# Side-chain substitutions in a minibinder against a Novosphingobium DUF4232 protein

A surface that mixes exposed nonpolar side chains with arginine and lysine poses a double problem: a binder must cover the former without leaving the latter stranded away from water or a countercharge. The site examined here, on a DUF4232 domain-containing protein from Novosphingobium, presented such a mixture, largely on β-strands.

Target sequence: MPLLSALLILAQGPATLPPTPCRAAQLRLMPVDTDGDLNGMSHAGTGFALVNRGEACRLPALPQVVLRDARGKALPAARRAPVGMHPGPVMVPLKLEKGARAQGTLRWVSGPVYDNSRKLTAARLSVGIGTGWVSMPLKVVLYAPADQGASLDQPPLHLAGPDAGQDKGQP

Starting 75-residue minibinder: MKKLTYEQIDDLLEDFVKKYVKYLKEKGLSKSDAYNKEAFSAAVNFAKQNNLTGLDEEWAEYQIQDWFDWYEEQQ

Predicted starting complex, target first:
């Protein structure tokens, strides 16, 4: 009985297609230390990784992100088009093998550079995966114009190399 | 005291959540009761068992809460 299901899996192991969309429950959202590389005079940012703990799955390259306050309420912050993004193949879903990582970054305006700057205080980053969410702490301050949301710079995810997203090691 | 990597914490978390969900089903606890009463206590206990503090504890808490949310949606 269960052995027949295992045989079917082996019989269908072509390497060209991911079998299913990623589910939130099989992924973990982890902080990635960037050694301050994302920070500037009026900018700050974070690295993050989605780690696949389950079977191989396909992951959108630009998943929905939401910044939330300490009460869990979504902040008015919206993704702007990533710099350097090409419209074509960069939107192809990633194949995320078991144990593999998709790594991304998020950047925002971190200083009161607008005439009537609106201050937003985040406590959480949530990433939408299918119908579910994965979250991590993100304790940061963002600034926006008084009548607009904050602008987020979110490039497409990329598959992490062997050294990316591990213990950061060295300065 | 040993410092765990996020990968090590996640391995422990995966096992914890799977066992905890089985426990909830066996006890016949409602999903609403499990979410409102058990998820926080589960996260506190997990953090204590693994000596997690600060942002590591908060990270684990979010993973447990997100897992309970996902479990509710499977119904």
């Amino acid at each position: 009985m269960p052995l027949l299901s295992a045989l079917l899996i082996l019989a269908q192991g072509p390497a060209t297609l991911p079998p299913t969309p990623c589910r939130a429950a099989q992924l973990r959202l982890m902080p990635v230390d960037t050694d301050g590389d994302l920070n500037g005079m009026s900018h700050a940012g974070t690295g993050f990784a989605l780690v696949n703990r389950g079977e191989a799955c396909r992951l959108p390259a630009l998943p929905q992100v939401v910044l939330r306050d300490a009460r869990g309420k979504a902040l008015p912050a919206a993704r702007r088009a990533p710099v350097g993004m090409h419209p074509g193949p960069v939107m192809v879903p990633l194949k995320l093998e078991k144990g593999a990582r998709a790594q991304g970054t998020l950047r925002w305006v971190s200083g009161p550079v607008y005439d009537n700057s609106r201050k937003l205080t985040a406590a959480r980053l949530s990433v939408g995966i299918g119908t579910g969410w994965v979250s991590m702490p993100l304790k940061v301050v963002l600034y926006a114009p008084a009548d607009q949301g904050a602008s987020l710079d979110q490039p497409p995810l990329h598959l992490a190399g062997p050294d990316a997203g591990q213990d950061k090691g060295q300065p | 005291m040993k410092k765990l990597t996020y990968e090590q914490i996640d391995d422990l978390l995966e096992d914890f959540v799977k066992k905890y969900v089985k426990y909830l089903k066996e006890k016949g606890l409602s999903k609403s009761d499990a979410y409102n009463k058990e998820a926080f206590s589960a996260a506190v206990n997990f953090a204590k068992q693994n000596n997690l503090t600060g942002l590591d504890e908060e990270w684990a808490e979010y993973q447990i809460q997100d897992w309970f949310d996902w479990y509710e949606e499977q119904q």

All structures and binding outcomes described below were computational predictions, and none was measured.

The starting binder engaged the target through helices 1 and 3. On helix 1, Y6 lay against target M30 and P31, while E7 paired with target R101, D10 with R28 and R53, and D11 with R53. On helix 3, W59 and Y62 covered the region around target M136 and P137, E58 paired with target K139, and Q63 and D66 hydrogen-bonded to target S135. Each variant was made from, and compared with, the best design so far, termed the incumbent.

## W70Y

With the binder carrying W70Y, the complex was predicted to be more stable. The tryptophan, on helix 3, had rested against target A25, whereas tyrosine reached both A25 and Q26. The pose also shifted: binder Y62 gained a hydrogen bond to target R124, and binder D66 and W67 met target R28 and R53, respectively. In exchange, binder W59 left target M136, and binder Q63 lost its bond to the S135 backbone. The smaller ring may have let the helix settle more favorably overall. This variant became the incumbent.

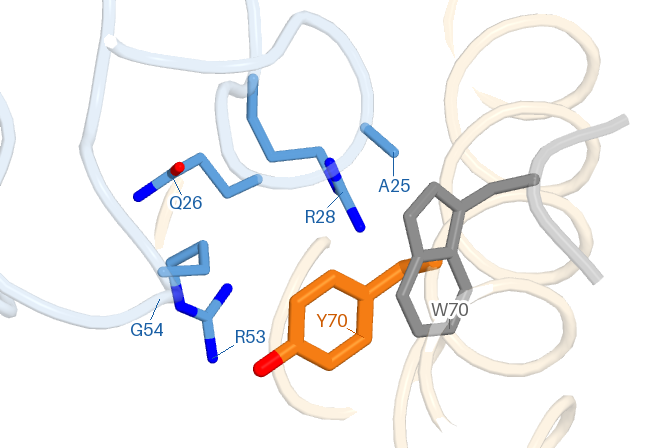
W70Y near target A25 and Q26, with the old binder laid onto the new pose, the old side chain gray, the new one orange and target residues blue. Only one of the repeated predictions is pictured each time, with dashes for its possible hydrogen bonds; a bond that most other predictions lack is treated as absent in the text.

## Y6V

Upon Y6V, the complex was expected to form far less readily. In the incumbent, this helix 1 tyrosine contacted target M30, P31, G169 and Q170 and shared a backbone hydrogen bond with G169. The valine variant could not be placed reliably, plausibly because a short, branched side chain could not span the surface covered by the ring. Y6 was retained.

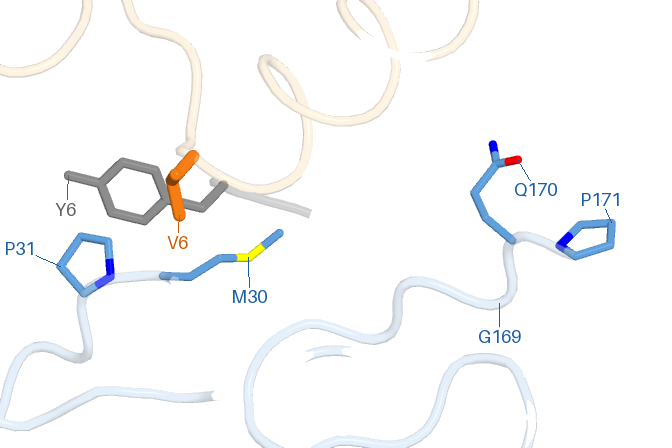
Y6V beside target M30, P31, G169 and Q170.

## W59V

Predicted binding under W59V was severely impaired. From helix 3, the tryptophan had bridged target M30 and P137 and hydrogen-bonded to the L29 backbone. No dependable pose emerged with valine, which offers neither a broad ring nor a side-chain donor, and either deficit could have contributed. The substitution was discarded.

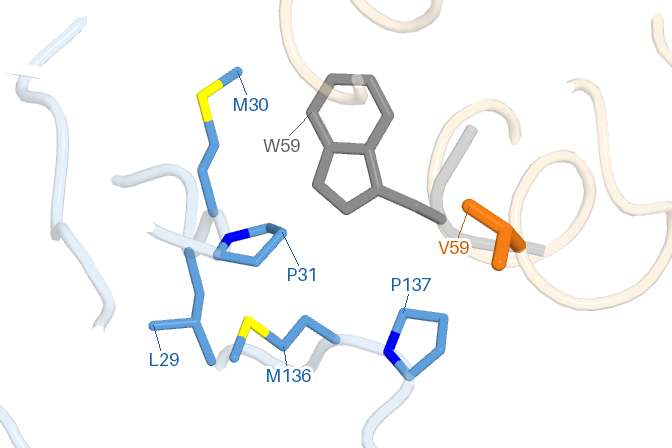
W59V among target L29, M30 and P137.

## E7K

With E7K, computed affinity for the target decreased. The glutamate on helix 1 had lain against target M30 and formed a salt bridge with R101. Lysine reversed the charge, probably turning attraction into repulsion, although the variant's pose was too uncertain to show this. The incumbent kept E7.

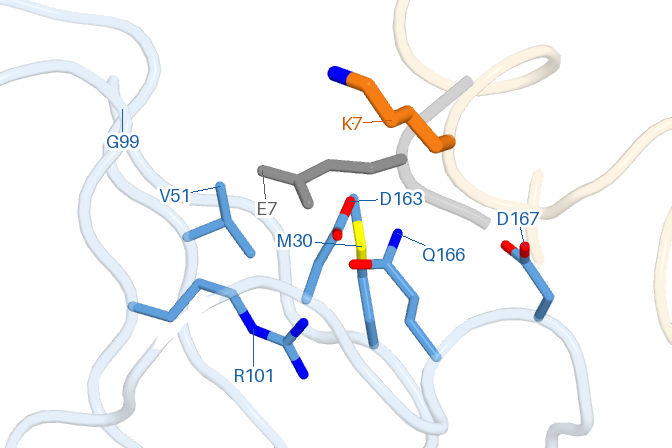
E7K with target M30, R101 and D167.

## K3R+Y6F+E7R

The K3R+Y6F+E7R variant was predicted to bind far worse, and no convincing arrangement was found for it. Binder K3, in a loop, had only grazed target P171. Phenylalanine preserved the ring that had covered target M30 and P31 but lacked its hydroxyl, while arginine put a positive charge where E7 had paired with target R101. The charge reversal was a plausible cause, given E7K, but the three effects could not be separated. None was carried forward.

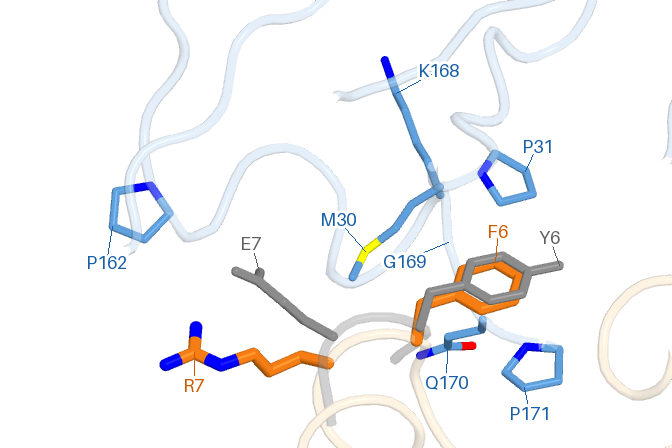
Y6F and E7R near target M30, P31 and Q170, with the variant laid onto the earlier design's pose.

## K3W+Y62E+W67D

Once the binder acquired K3W+Y62E+W67D, the modelled complex was far less stable and lacked a well-defined pose. Besides altering the peripheral K3, the variant replaced two aromatic residues on helix 3. Y62 had covered target R124 and S135 through P137, hydrogen-bonding to R124, and W67 had lain against target R28 and R53. Acids might seem natural partners for these arginines, but arginine also offers a flat guanidinium group and an aliphatic stem for rings to rest on. Loss of that packing may have outweighed any attraction. The set was rejected.

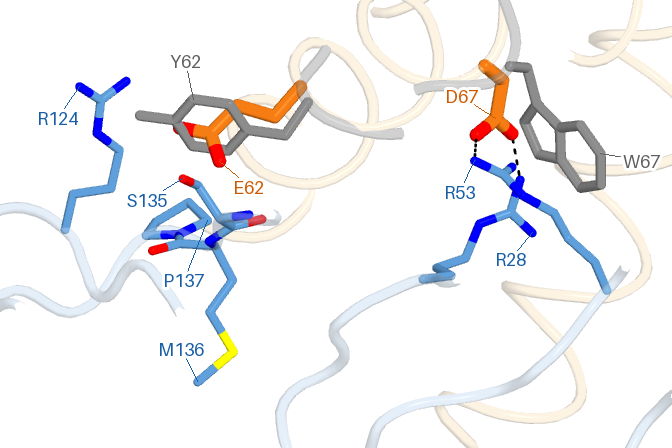
Y62E and W67D with target R28, R53, R124 and P137.

## Y62M+Q65K+D66N

Upon Y62M+Q65K+D66N, all on helix 3, the complex was predicted to form more readily. Methionine gave up the hydrogen bond to target R124 but maintained packing against R124, S135, M136 and P137, suggesting that a flexible nonpolar chain could stand in for the ring. Position 65 had no persistent target contact before or after. Whereas D66 had leaned on target R28, asparagine only brushed it, along with A24, A25, W133 and V134.

Elsewhere, binder W59 regained target M136, and binder Q63 recovered its hydrogen bond to the S135 backbone. These restored contacts may explain the gain, though no single substitution could be credited. All three entered the incumbent.

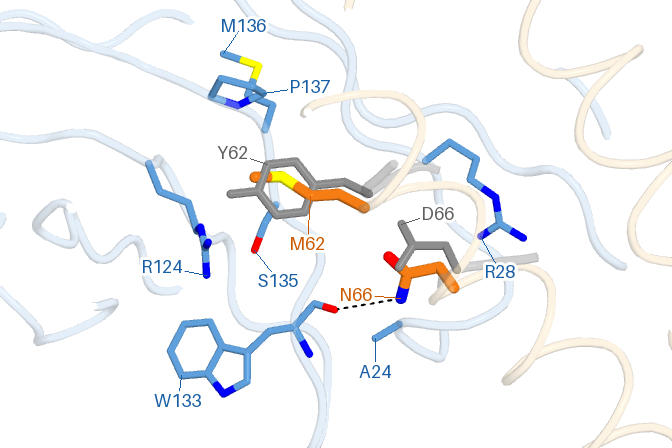
Y62M and D66N with target R28, R124, W133 and M136.

## W59Y

Under W59Y, modelled binding was greatly impaired. Tyrosine still met target M30 and P137 and added P31, but lost M136 and the hydrogen bond to the L29 backbone. Binder Q63 bonded to that backbone instead, and binder N66 and E73 also gained contacts, while binder D10 lost its packing on target M30 and its salt bridge to R53. Together with W59V, this suggested that the indole's particular shape and donor placement mattered. W59 stayed.

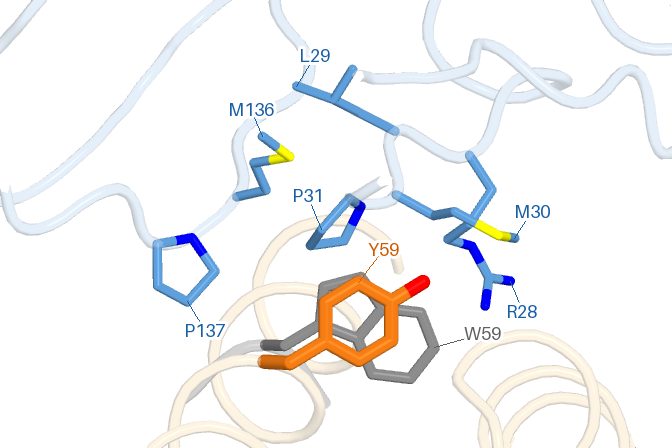
W59Y among target L29, M30, P31, M136 and P137.

## W67G

With W67G, expected affinity fell sharply. Glycine made no lasting contact where the tryptophan had covered target R28 and R53. The pose shifted, bringing binder E14 against R53 and taking binder E7 off target M30. Loss of the ring was the likely cause, perhaps compounded by glycine's tendency to loosen helices. The incumbent was unchanged.

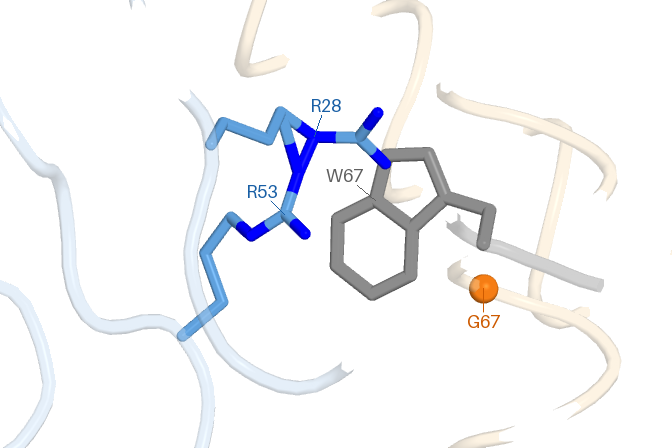
W67G opposite target R28 and R53.

## Y6V in the Y62M+Q65K+D66N background

The Y6V variant of the newer incumbent was also predicted to bind far worse, and was dropped. Here the tyrosine had contacted only target M30 and P31, yet valine again left the binder without a reliable placement. This pointed to coverage of the nonpolar patch, more than contact with target G169 and Q170, as the tyrosine's main contribution.

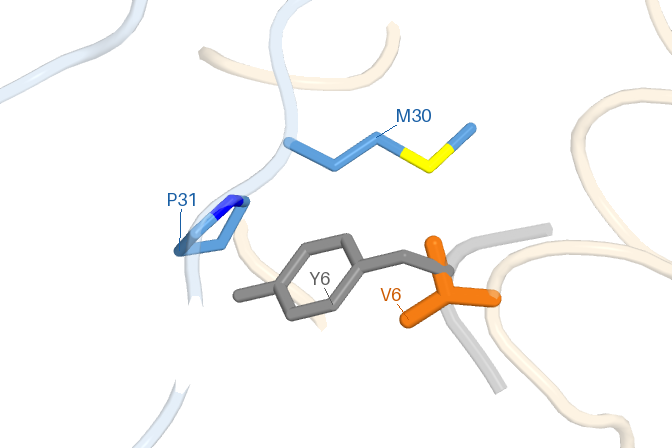
Y6V beside target M30 and P31.

## W67A

When the binder acquired W67A, the computed complex became far less stable, with no trustworthy pose. Alanine favors helices, so backbone flexibility alone was unlikely to explain the glycine result. More probably, both small residues suffered from removing the indole that lay against target R28 and R53. W67 was kept.

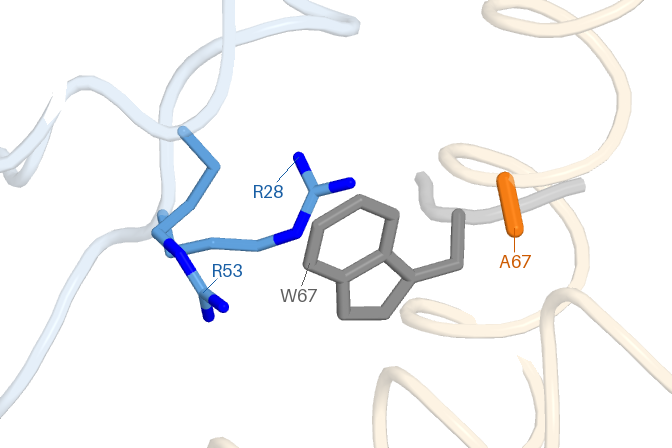
W67A near target R28 and R53, with the variant laid onto the earlier design's pose.

## K31L

Upon K31L, the complex was expected to form more readily. This binder loop position made no sustained target contact as either lysine or leucine, and the only change elsewhere was that binder E58 ceased to pack against target P137. The contacts did not explain the improvement. K31L was carried forward.

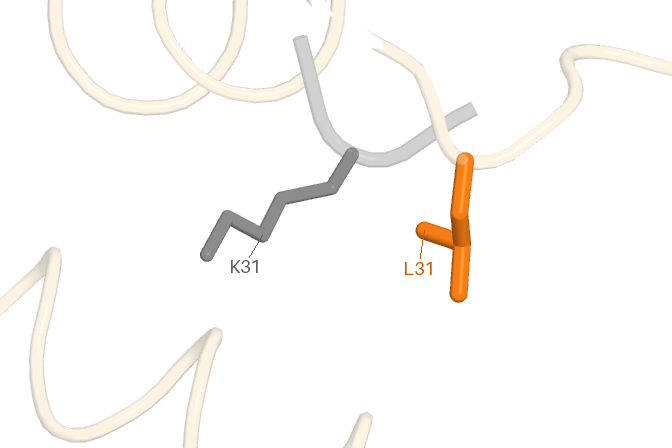
K31L in the binder, with no target residue close enough to be drawn.

## E73Q

Predicted binding under E73Q was strongly impaired. Near the end of helix 3, the glutamate had formed a salt bridge with target R23, which the similarly sized but neutral glutamine scarcely touched. Binder D10 also lost its salt bridge to target R28, and binder Q63 and N66 lost hydrogen bonds to the backbones of target S135 and W133. The charge may therefore have helped to seat the wider interface. E73 was retained.

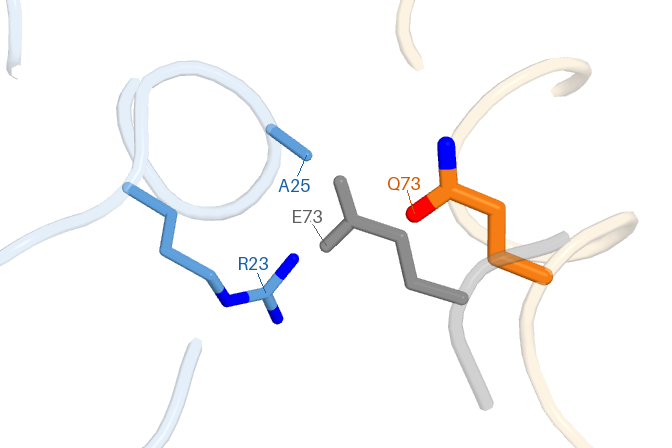
E73Q with target R23 and A25.

## W67G in the K31L background

With W67G in this background, predicted affinity again decreased, though less steeply than before. The ring's packing against target R28 and R53 disappeared, but binder E14 formed a salt bridge with R28 and contacted R53, possibly compensating in part. Binder N66 moved its hydrogen bond from the backbone of target W133 to that of A24. The substitution was not adopted.

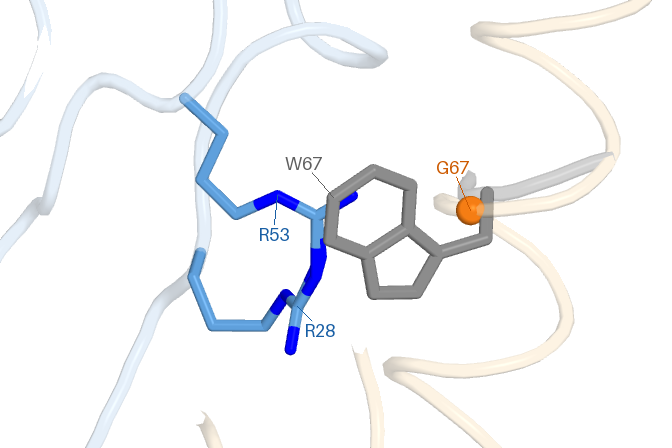
W67G beside target R28 and R53.

## K3R+D69E+E73D

The K3R+D69E+E73D variant was predicted to bind about as well as the incumbent. All three substitutions conserved charge. Position 3 lost its faint contact with target Q170 and P171, position 69 still only skimmed target A25, and aspartate at 73 maintained the salt bridge to target R23. Set beside E73Q, this suggested that charge mattered more than length at position 73. The incumbent stood.

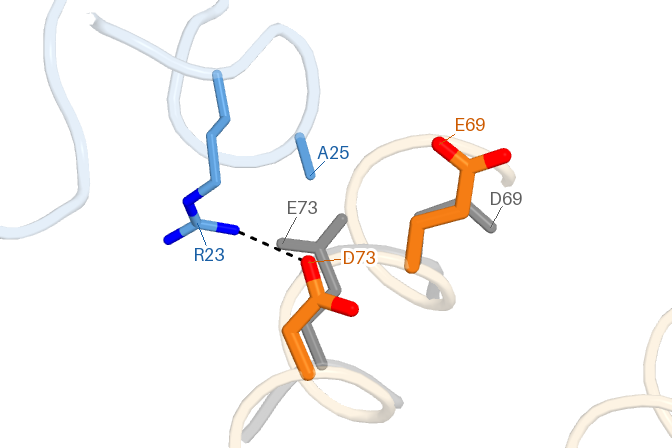
E73D and D69E near target R23 and A25.

## N66Q

With the binder carrying N66Q, the modelled complex was less stable. Asparagine had hydrogen-bonded to the backbone of target W133, whereas glutamine, one methylene longer, bonded to the A24 backbone and lay against R28. Binder E7, I9 and E58 gained packing contacts, while binder L55 lost its contact with target K139. The shorter amide apparently fitted this position better, and N66 was kept.

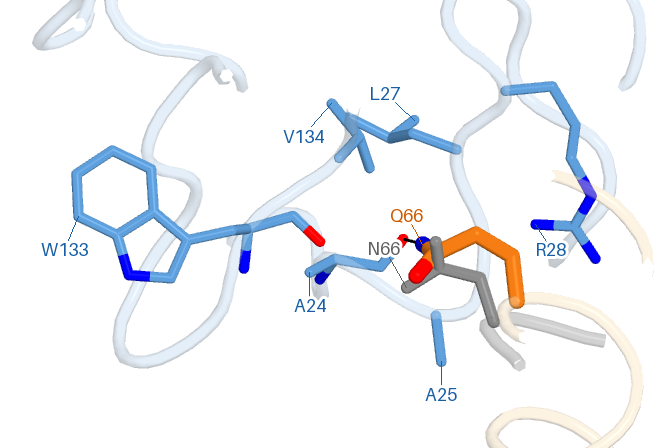
N66Q among target A24, R28 and W133.

## K31L+Y62M+Q65K+D66N+W70Y

The best design overall combined these five substitutions. It was predicted to bind far better than the starting design, through a confidently modelled interface.

Final sequence: MKKLTYEQIDDLLEDFVKKYVKYLKEKGLSLSDAYNKEAFSAAVNFAKQNNLTGLDEEWAEMQIKNWFDYYEEQQ

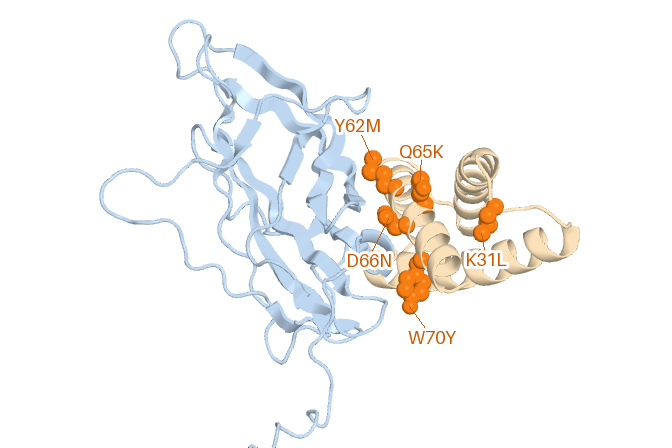
The final complex, with the target pale blue, the binder pale orange and side chains that differ from the start as orange spheres.

The predictions favored a binder with large aromatic residues at three positions: Y6 over target M30 and P31, W59 across M30, M136 and P137 with a hydrogen bond to the L29 backbone, and W67 against R28 and R53. Size was not rewarded everywhere, since tyrosine surpassed tryptophan at binder position 70, and methionine sufficed for packing at 62. Binder amides Q63 and N66 engaged the target backbone at S135 and W133, with asparagine preferred to glutamine at 66.

Around this core, the models favored acids facing the target's basic residues: binder E7 for R101, D10 for R28, D10, D11 and E14 for R53, E58 for K139, and either acid at 73 for R23. Of these, only positions 7 and 73 were probed by substitution. The changes to avoid, on these predictions, were small side chains at 6, 59 or 67, tyrosine in place of W59, a positive charge at 7 and loss of the negative charge at 73.